The target is a MoaF-like domain-containing protein from Collimonas.

Target sequence: MQASAQEAAQTMAPAAVSDSAVGPSAADFPAAGKAVEVVFGDAIIDLNFRDLNTLSIYCRSGIFKGITETVQYTAVKIRPQVYMVYWHEPDSKLNVVHVEDFEHGTVHTNVAYPDGKFVHFKGSIKIVGNAK

Starting minibinder sequence: MTPEERAELMERLGKLEEALPLLIVKIEAKIRRIRREGGGEAGAREEARLQAQLREAKRALRETRAEIAAN

This is the structural model for those sequences.
Amino acid sequence: MQASAQEAAQTMAPAAVSDSAVGPSAADFPAAGKAVEVVFGDAIIDLNFRDLNTLSIYCRSGIFKGITETVQYTAVKIRPQVYMVYWHEPDSKLNVVHVEDFEHGTVHTNVAYPDGKFVHFKGSIKIVGNAK
Amino acid sequence: MTPEERAELMERLGKLEEALPLLIVKIEAKIRRIRREGGGEAGAREEARLQAQLREAKRALRETRAEIAAN
């Protein structure tokens, strides 16, 4: 019991360590090394999965236009073509969980605030090329 | 305004009221990082763009909430 609590405390070390860095992404993540487009209403967002752990995010349009972020992500296979992808944003302190369904081209984005506020958006997703 | 048009308006306002605080948090975080890191002229120009975007986002949130309250 105490060893588990100490391990949890160690994985919650400041900014350099987050829940998104707990383990490696699934080696078969179809978006690894790929450029992915996500659309939420008028917001078009480029997700560049540079490798199995680094994600660069850029919003091309809509109210988030120009917002960019580079994070450490983890992709967990739920089933073929469906992955739970999550990361911590060090500067904003937001925690983000995607459910990325490449079979049906849907994505659910869930954002948790440090104070417990929680928002959800549903959008479309597709792989559009190699990561830039 | 028809009932259908009002319902669509309230849905759009609700989505915007959820998205704007998220945008504000992200813009504020970027400004803090630029101020910490410095960046010379490029950093000053980027902060100016973000400050303008921040002002517009805050105005939009205030207006969105007022519109929701009026209905």
């Amino acid at each position: 019991m105490q060893a588990s609590a100490q391990e949890a405390a160690q994985t919650m070390a400041p900014a350099a360590v987050s829940d998104s860095a707990v383990g490696p992404s699934a080696a078969d993540f179809p978006a690894a090394g790929k450029a992915v487009e996500v659309v939420f209403g008028d917001a078009i967002i480029d997700l560049n999965f540079r490798d199995l752990n680094t994600l660069s995010i850029y919003c091309r349009s809509g109210i988030f236009k120009g917002i960019t972020e580079t994070v450490q992500y983890t992709a967990v296979k739920i089933r073929p073509q469906v992955y739970m992808v999550y990361w911590h944003e060090p500067d904003s302190k937001l925690n983000v969980v995607h459910v990325e369904d490449f079979e049906h081209g849907t994505v659910h984005t869930n954002v948790a605030y440090p104070d417990g506020k929680f928002v959800h958006f549903k959008g479309s997703i597709k792989i559009v090329g190699n990561a830039k | 305004m028809t009932p259908e048009e009002r319902a669509e308006l309230m849905e759009r306002l609700g989505k915007l009221e959820e998205a704007l605080p998220l945008l504000i948090v992200k813009i504020e975080a970027k400004i803090r990082r630029i101020r910490r890191e410095g960046g010379g002229e490029a950093g000053a120009r980027e902060e100016a763009r973000l400050q303008a975007q921040l002002r517009e986002a805050k105005r939009a949130l205030r207006e969105t909430r007022a519109e929701i309250a009026a209905n």

Every structure and binding outcome described here comes from computation, not from experiment.

## Lysine at position 16

What happens when L16K puts a charge in place of a leucine in the binder's first helix? Predicted binding is reduced, so the starting design remains the current lead.

Leu16 only grazes the target's Ile63, and Lys16 makes no lasting contact, but the packing nearby shifts. The binder's Ala19 and Leu22 lose the target's Phe64, and its Leu23 loses Ile63, while its Leu20 and Ala57 settle against Phe64. This rearrangement of a hydrophobic patch may explain why a peripheral mutation matters.

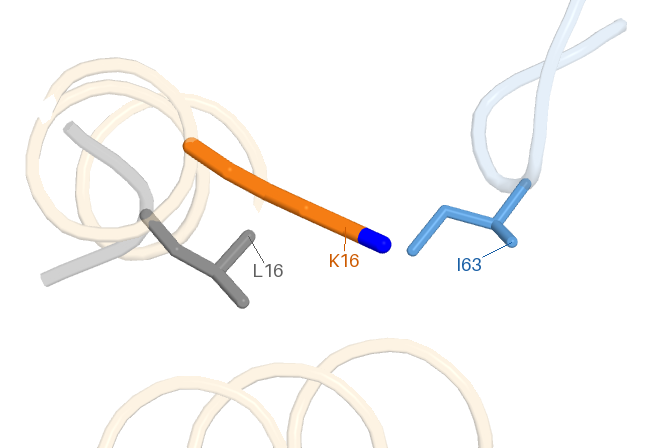
L16K beside the target's Ile63, with the old side chain in gray, the new one in orange and the target residue in blue. Here and below, any dashes link polar atoms that lie close in one sampled model; the text counts only contacts that most of the models share.

## Alanine at position 36

Does the binder notice R36A, which trims an arginine late in the first helix? Predicted binding is essentially unchanged, and the mutation is not carried forward.

Arg36 forms a salt bridge with the target's Asp91, whereas alanine has no steady partner. The bridge appears dispensable, perhaps because the binder's Arg33 already pairs with the same carboxylate.

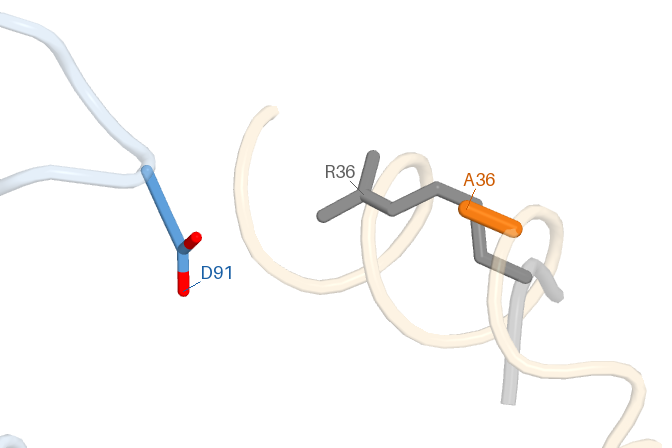
R36A and the target's Asp91.

## Positions 19, 29, 36 and 53

How does A19S/A29L/R36S/Q53R fare, with mutations in both helices? It scores far below the current lead and is set aside.

In the current lead, Ala19 nestles against the target's Phe64 and Phe121, Ala29 against Asp91 and Ser92, and Arg36 pairs with Asp91. From the second helix, Gln53 hydrogen-bonds to the target backbone at Ile63 and Lys65. The variant cannot be placed reliably on the target, so its contacts are unknown. A hydroxyl beside aromatic rings, or extra bulk at position 29 or 53, could be unfavorable, but no mutation can be singled out.

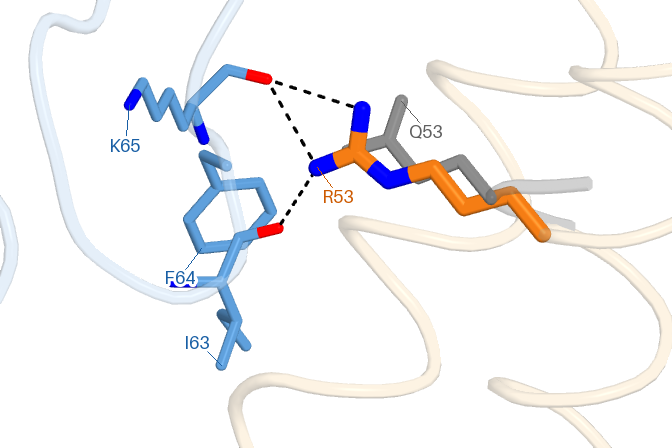
Q53R with the target's Ile63, Phe64 and Lys65.

## Positions 18, 20, 33 and 53

What would you expect from E18H/L20V/R33N/Q53M? The combination is predicted to be damaging, and the current lead stays.

His18 rests on the target's Phe121, which Glu18 only brushes, and Val20 skims the target's Ile63 just as leucine does. Asn33 keeps hold of the target's Asp91 through a hydrogen bond in place of a salt bridge, and the binder's Arg36 loses its bridge too. Met53, lacking glutamine's amide, gives up the hydrogen bonds to the target backbone. Together, these polar losses plausibly outweigh the new packing.

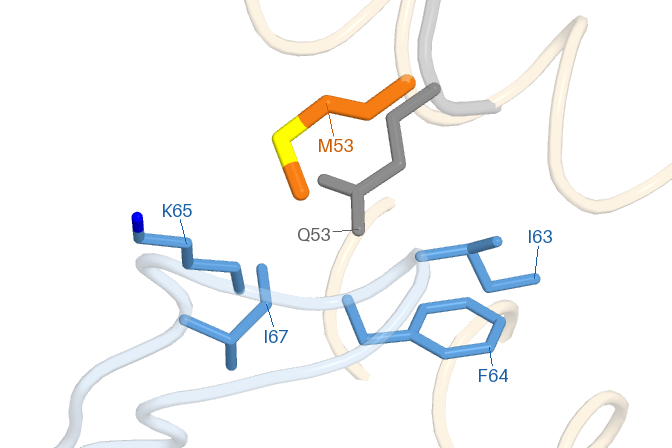
Q53M near the target's Ile63, Phe64, Lys65 and Ile67.

## Leucine at position 18

Does it matter if E18L turns an acidic side chain hydrophobic? The mutation is predicted to be tolerated, scoring about level with the current lead, and is not adopted.

Glu18 lies at the fringe of the target strand bearing Val119, His120 and Phe121. Leu18 leans on the Phe121 ring, a chemically reasonable match, yet the added contact brings no clear predicted gain.

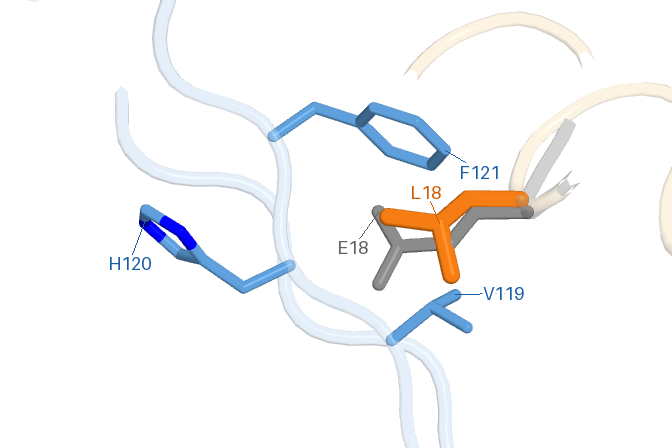
E18L alongside the target's Val119, His120 and Phe121.

## Positions 21, 26, 36 and 53

Where does P21E/K26N/R36K/Q53F leave the design? Predicted binding is greatly reduced, and the variant is dropped.

No dependable bound structure emerges, so only the old contacts offer clues. The binder's Pro21 hardly reaches the target's Tyr113 and Lys117, and its Arg36 has already proved replaceable. Lys26, however, lays its hydrocarbon stem on the target's Leu94 and pairs its charge with Glu89, a double role that short, neutral asparagine is unlikely to fill. Nor can a phenylalanine side chain supply the hydrogen bonds of Gln53. Either loss could contribute.

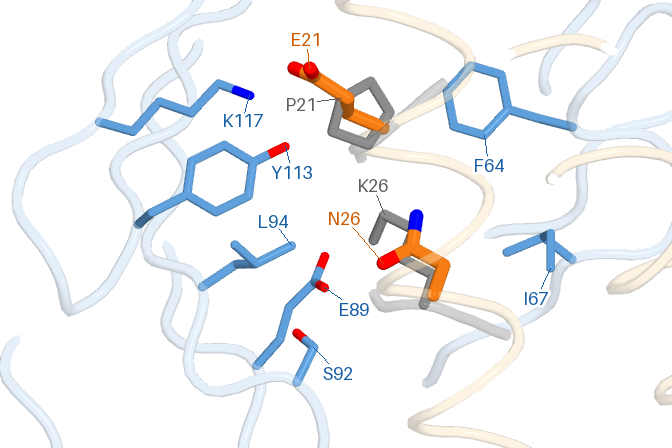
K26N and P21E, laid onto the earlier design's pose, with target residues including Glu89, Leu94, Tyr113 and Lys117.

## Positions 22, 25, 27 and 33

How does the first helix take L22N/V25A/I27T/R33F? This variant falls far below the current lead and is not kept.

The binder's Leu22 sits among the target's Phe64, Val111 and Tyr113, and its Val25 covers Leu94 and Tyr113. Ile27 is marginal, while Arg33 pairs with the target's Asp91. The variant's placement is too uncertain to read new contacts. A polar residue at 22 and a smaller one at 25 would probably weaken the hydrophobic center, and phenylalanine at 33 cannot form a salt bridge, but their separate effects are unknown.

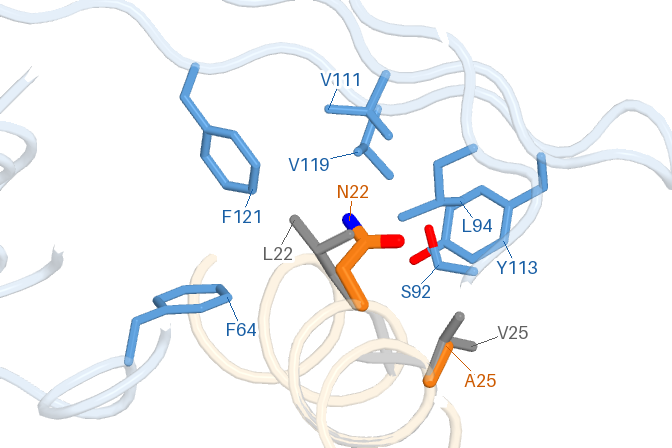
L22N and V25A, superimposed on the earlier design's pose, with target residues including Phe64, Leu94, Val111 and Tyr113.

## A run of basic residues

What follows when K26R/K30G/R33A/R36M alters a stripe of positive side chains? Predicted binding is reduced, leaving the current lead in place.

Arg26 preserves the lysine's salt bridge to the target's Glu89 and its packing on Leu94. Gly30 loses contact with the target's Ile67 and the Thr68 backbone, and neither Ala33 nor Met36 can bridge to Asp91. These losses are the likelier cause, and glycine may also loosen the helix.

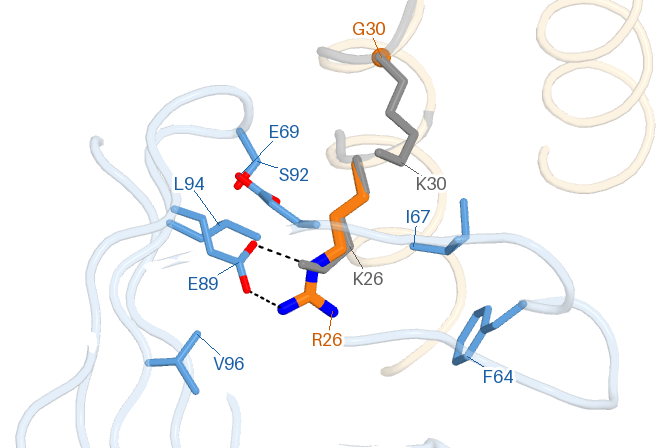
K26R and K30G with target residues including Ile67, Glu69, Glu89 and Leu94.

## Glutamate at position 30

What does the charge reversal K30E do on its own? It is predicted to be damaging, so lysine stays.

Lys30 lies along the target's Ile67 and donates a hydrogen bond to the Thr68 backbone. Glu30 only skims Thr68, and its carboxylate cannot donate that bond. Repulsion from the target's nearby Glu69 may add to the cost.

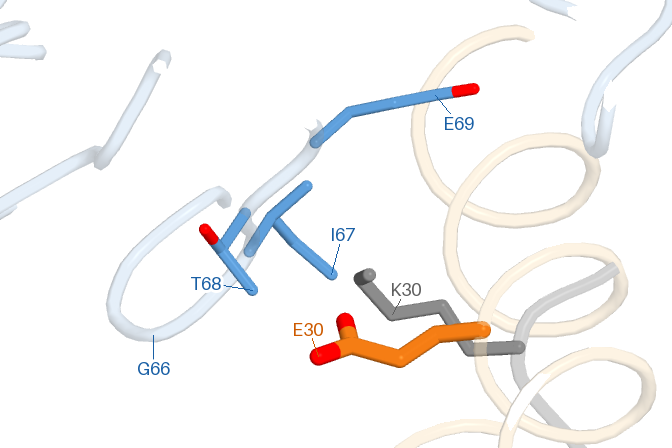
K30E facing the target's Gly66, Ile67, Thr68 and Glu69.

## Phenylalanine at position 22

How does L22F, a swap for a larger hydrophobic side chain, compare? It scores far below the current lead, which keeps its leucine.

Like Leu22, Phe22 contacts the target's Phe64 and Val111 and makes a backbone hydrogen bond to Tyr113, but it trades packing on Tyr113 for Leu94. So modest a change does not explain so large a drop. Possibly the rigid ring fits this space less well than a branched side chain.

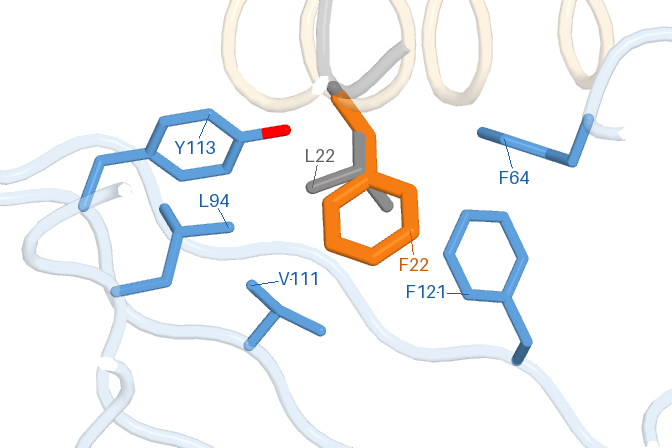
L22F among the target's Phe64, Leu94, Val111, Tyr113 and Phe121.

## Proline at position 19

And what of A19P, within the first helix? Predicted binding is sharply reduced, and alanine is retained.

Ala19 touches the target's Phe64 and Phe121, whereas Pro19 touches Ile63 and Phe64. Elsewhere, the binder's Leu22, Leu23 and Gln53 lose their respective contacts with the target's Val111, Ile67 and Lys65. Proline lacks the backbone NH that helical hydrogen bonding uses, so a distorted helix could account for these scattered losses.

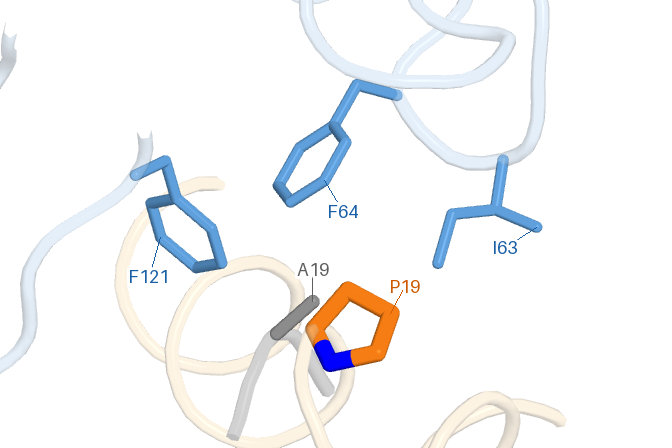
A19P next to the target's Ile63, Phe64 and Phe121.

## Positions 14, 18, 27 and 35

What comes of G14A/E18D/I27V/R35Q, spread along the first helix? Predicted binding is improved, and this variant becomes the current lead with all four mutations.

The shorter Asp18 fits against the target's Val119 and Phe121, which Glu18 only brushes. Val27, like isoleucine, scarcely meets the target's Ile67, and positions 14 and 35 have no steady contact before or after. The new packing may help, although Leu18 also reaches Phe121 without a clear gain. Alanine at 14 may instead steady the helix, so the credit belongs to the set.

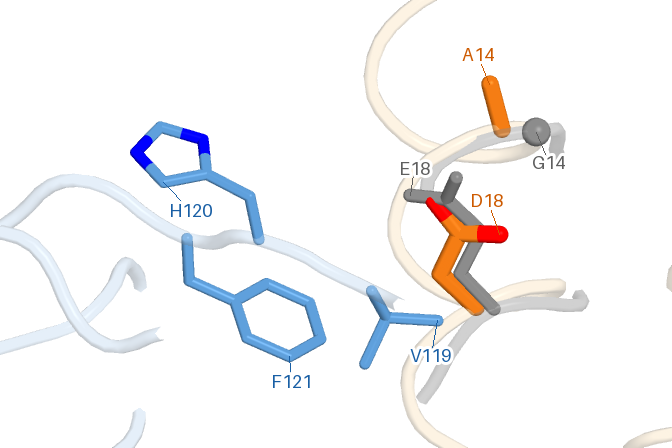
E18D and G14A with the target's Val119, His120 and Phe121.

## Positions 18, 26, 30 and 32

How does the new lead respond to D18N/K26E/K30H/R32Y? The combination is predicted to be severely damaging and is discarded.

In the current lead, Lys26 bridges to the target's Glu69 and Glu89, and Lys30 hydrogen-bonds to the Thr68 backbone. Asp18 rests on the target's Val119 and Phe121, and Arg32 now only grazes Asp91. The variant yields no trustworthy bound arrangement. An acid at 26 facing the target's glutamates is a natural suspect, though it is never tested alone.

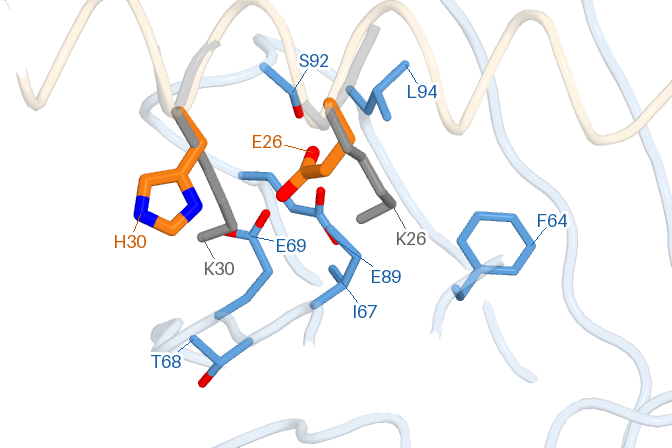
K26E and K30H, laid onto the earlier design's pose, with target residues including Thr68, Glu69, Glu89 and Leu94.

## Positions 15, 22, 23 and 29

Which way does K15R/L22I/L23A/A29E move the prediction? The variant scores below the current lead and goes no further.

Arg15, like lysine, just skims the target's Phe121, while Ile22 adds packing on Tyr113 and Phe121. Ala23 keeps the target's Phe64 but loses Ile63 and Ile67, and Glu29 loses Ser92 while placing an acid against Asp91. The binder's Lys26 and Val27 gain contact with Ile67, but its Val25 and Lys26 leave Leu94, and Val25 also leaves Tyr113. Disturbed packing and charge repulsion could both play a part.

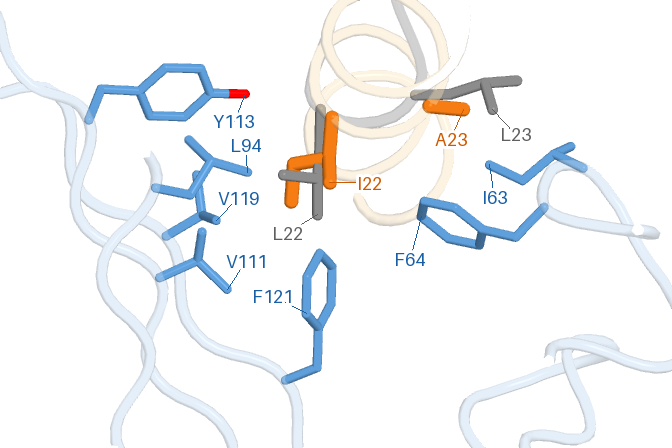
L22I and L23A with target residues including Ile63, Phe64, Val111, Tyr113 and Phe121.

## Methionine at position 20

Does the conservative swap L20M make a difference? Predicted binding is reduced, so Leu20 stays.

Leucine in the current lead and methionine in the variant both rest on the target's Ile63, so the contacts do not explain the result. The more flexible methionine may cost more to hold in place.

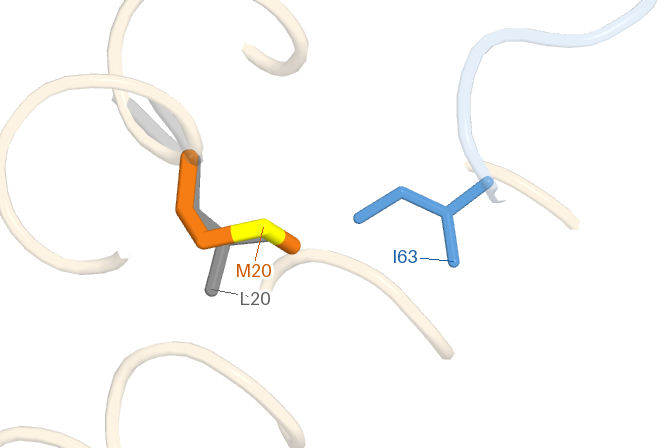
L20M beside the target's Ile63.

## Positions 16, 19, 20 and 32

What is the effect of L16A/A19Y/L20H/R32E? It is predicted to be damaging, and none of its mutations is kept.

Position 16 has no steady contact either way. Tyr19 adds the target's Ile63 to alanine's partners, Phe64 and Phe121, and the binder's Leu22 also gains Phe121. His20, however, largely gives up leucine's packing on Ile63, and Glu32 loses arginine's faint contact with the target's Asp91. Crowding at 19, polarity at 20 or a negative charge near Asp91 might offset the added contacts.

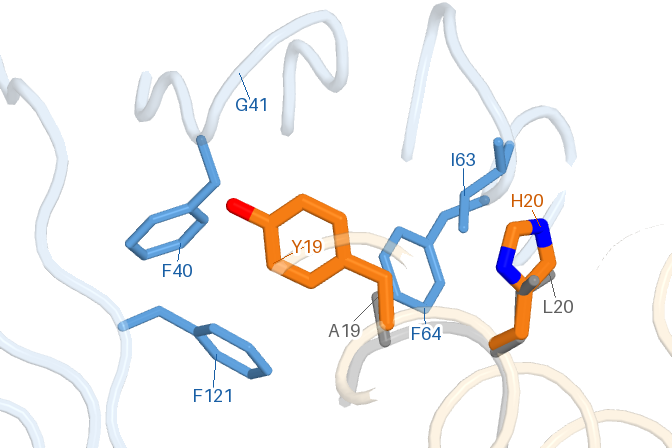
A19Y and L20H with the target's Phe40, Gly41, Ile63, Phe64 and Phe121.

## Tyrosine at position 21

What happens when P21Y puts an aromatic ring into the first helix? The mutation is predicted to be advantageous and joins the current lead.

Pro21 hardly reaches the target's Tyr113 and Lys117, whereas Tyr21 lies against both, its broad ring suiting another aromatic and a lysine's long stem. The binder's Lys15 gains a hydrogen bond to the target's His120 backbone, while its Leu22 loses the backbone hydrogen bond to Tyr113. The gain may reflect the new packing, a more regular helix without proline, or both.

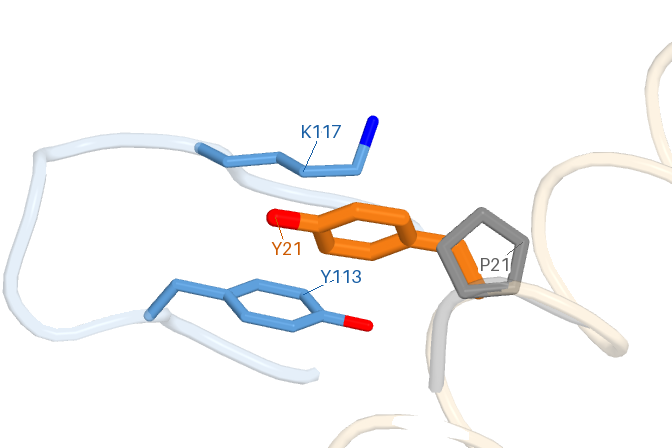
P21Y with the target's Tyr113 and Lys117.

## What this target wants from a binder

The best design overall carries G14A/E18D/P21Y/I27V/R35Q. Its predicted binding is greatly improved over the start, and its interface is modelled with confidence.

Final sequence: MTPEERAELMERLAKLEDALYLLIVKVEAKIRRIQREGGGEAGAREEARLQAQLREAKRALRETRAEIAAN

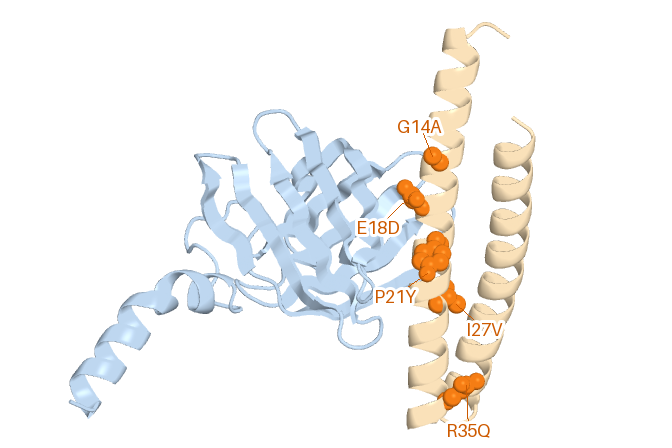
The whole final complex, with the target in pale blue, the binder in pale orange and the side chains that differ from the start as orange spheres.

The predictions favor a helix with a closely fitted hydrophobic face. Small Ala19 sits against the target's Phe64 and Phe121, while aliphatic Leu20, Leu22, Leu23 and Val25 cover the target's Ile63, Phe64, Ile67, Leu94, Val111 and Tyr113. At the rim, they favor tyrosine at 21, facing the target's Tyr113 and Lys117. A short aspartate at 18 also fits, though its support comes only from a combined variant.

Further along, they favor long, positive side chains facing the target's acids: Lys26 for Glu69 and Glu89, Lys30 for Glu69 and the Thr68 backbone, and Arg33 for Asp91. The binder's Gln53 and Lys15 add hydrogen-bond donors for the target backbone, while its Arg36 appears optional.

The predictions argue against lysine at 16, proline at 19, methionine at 20, phenylalanine at 22 and glutamate at 30, each unfavorable alone. With less certainty, combined variants warn against making position 22 polar, shrinking 23 or 25, removing the positive charge at 26 or 33, and replacing Gln53.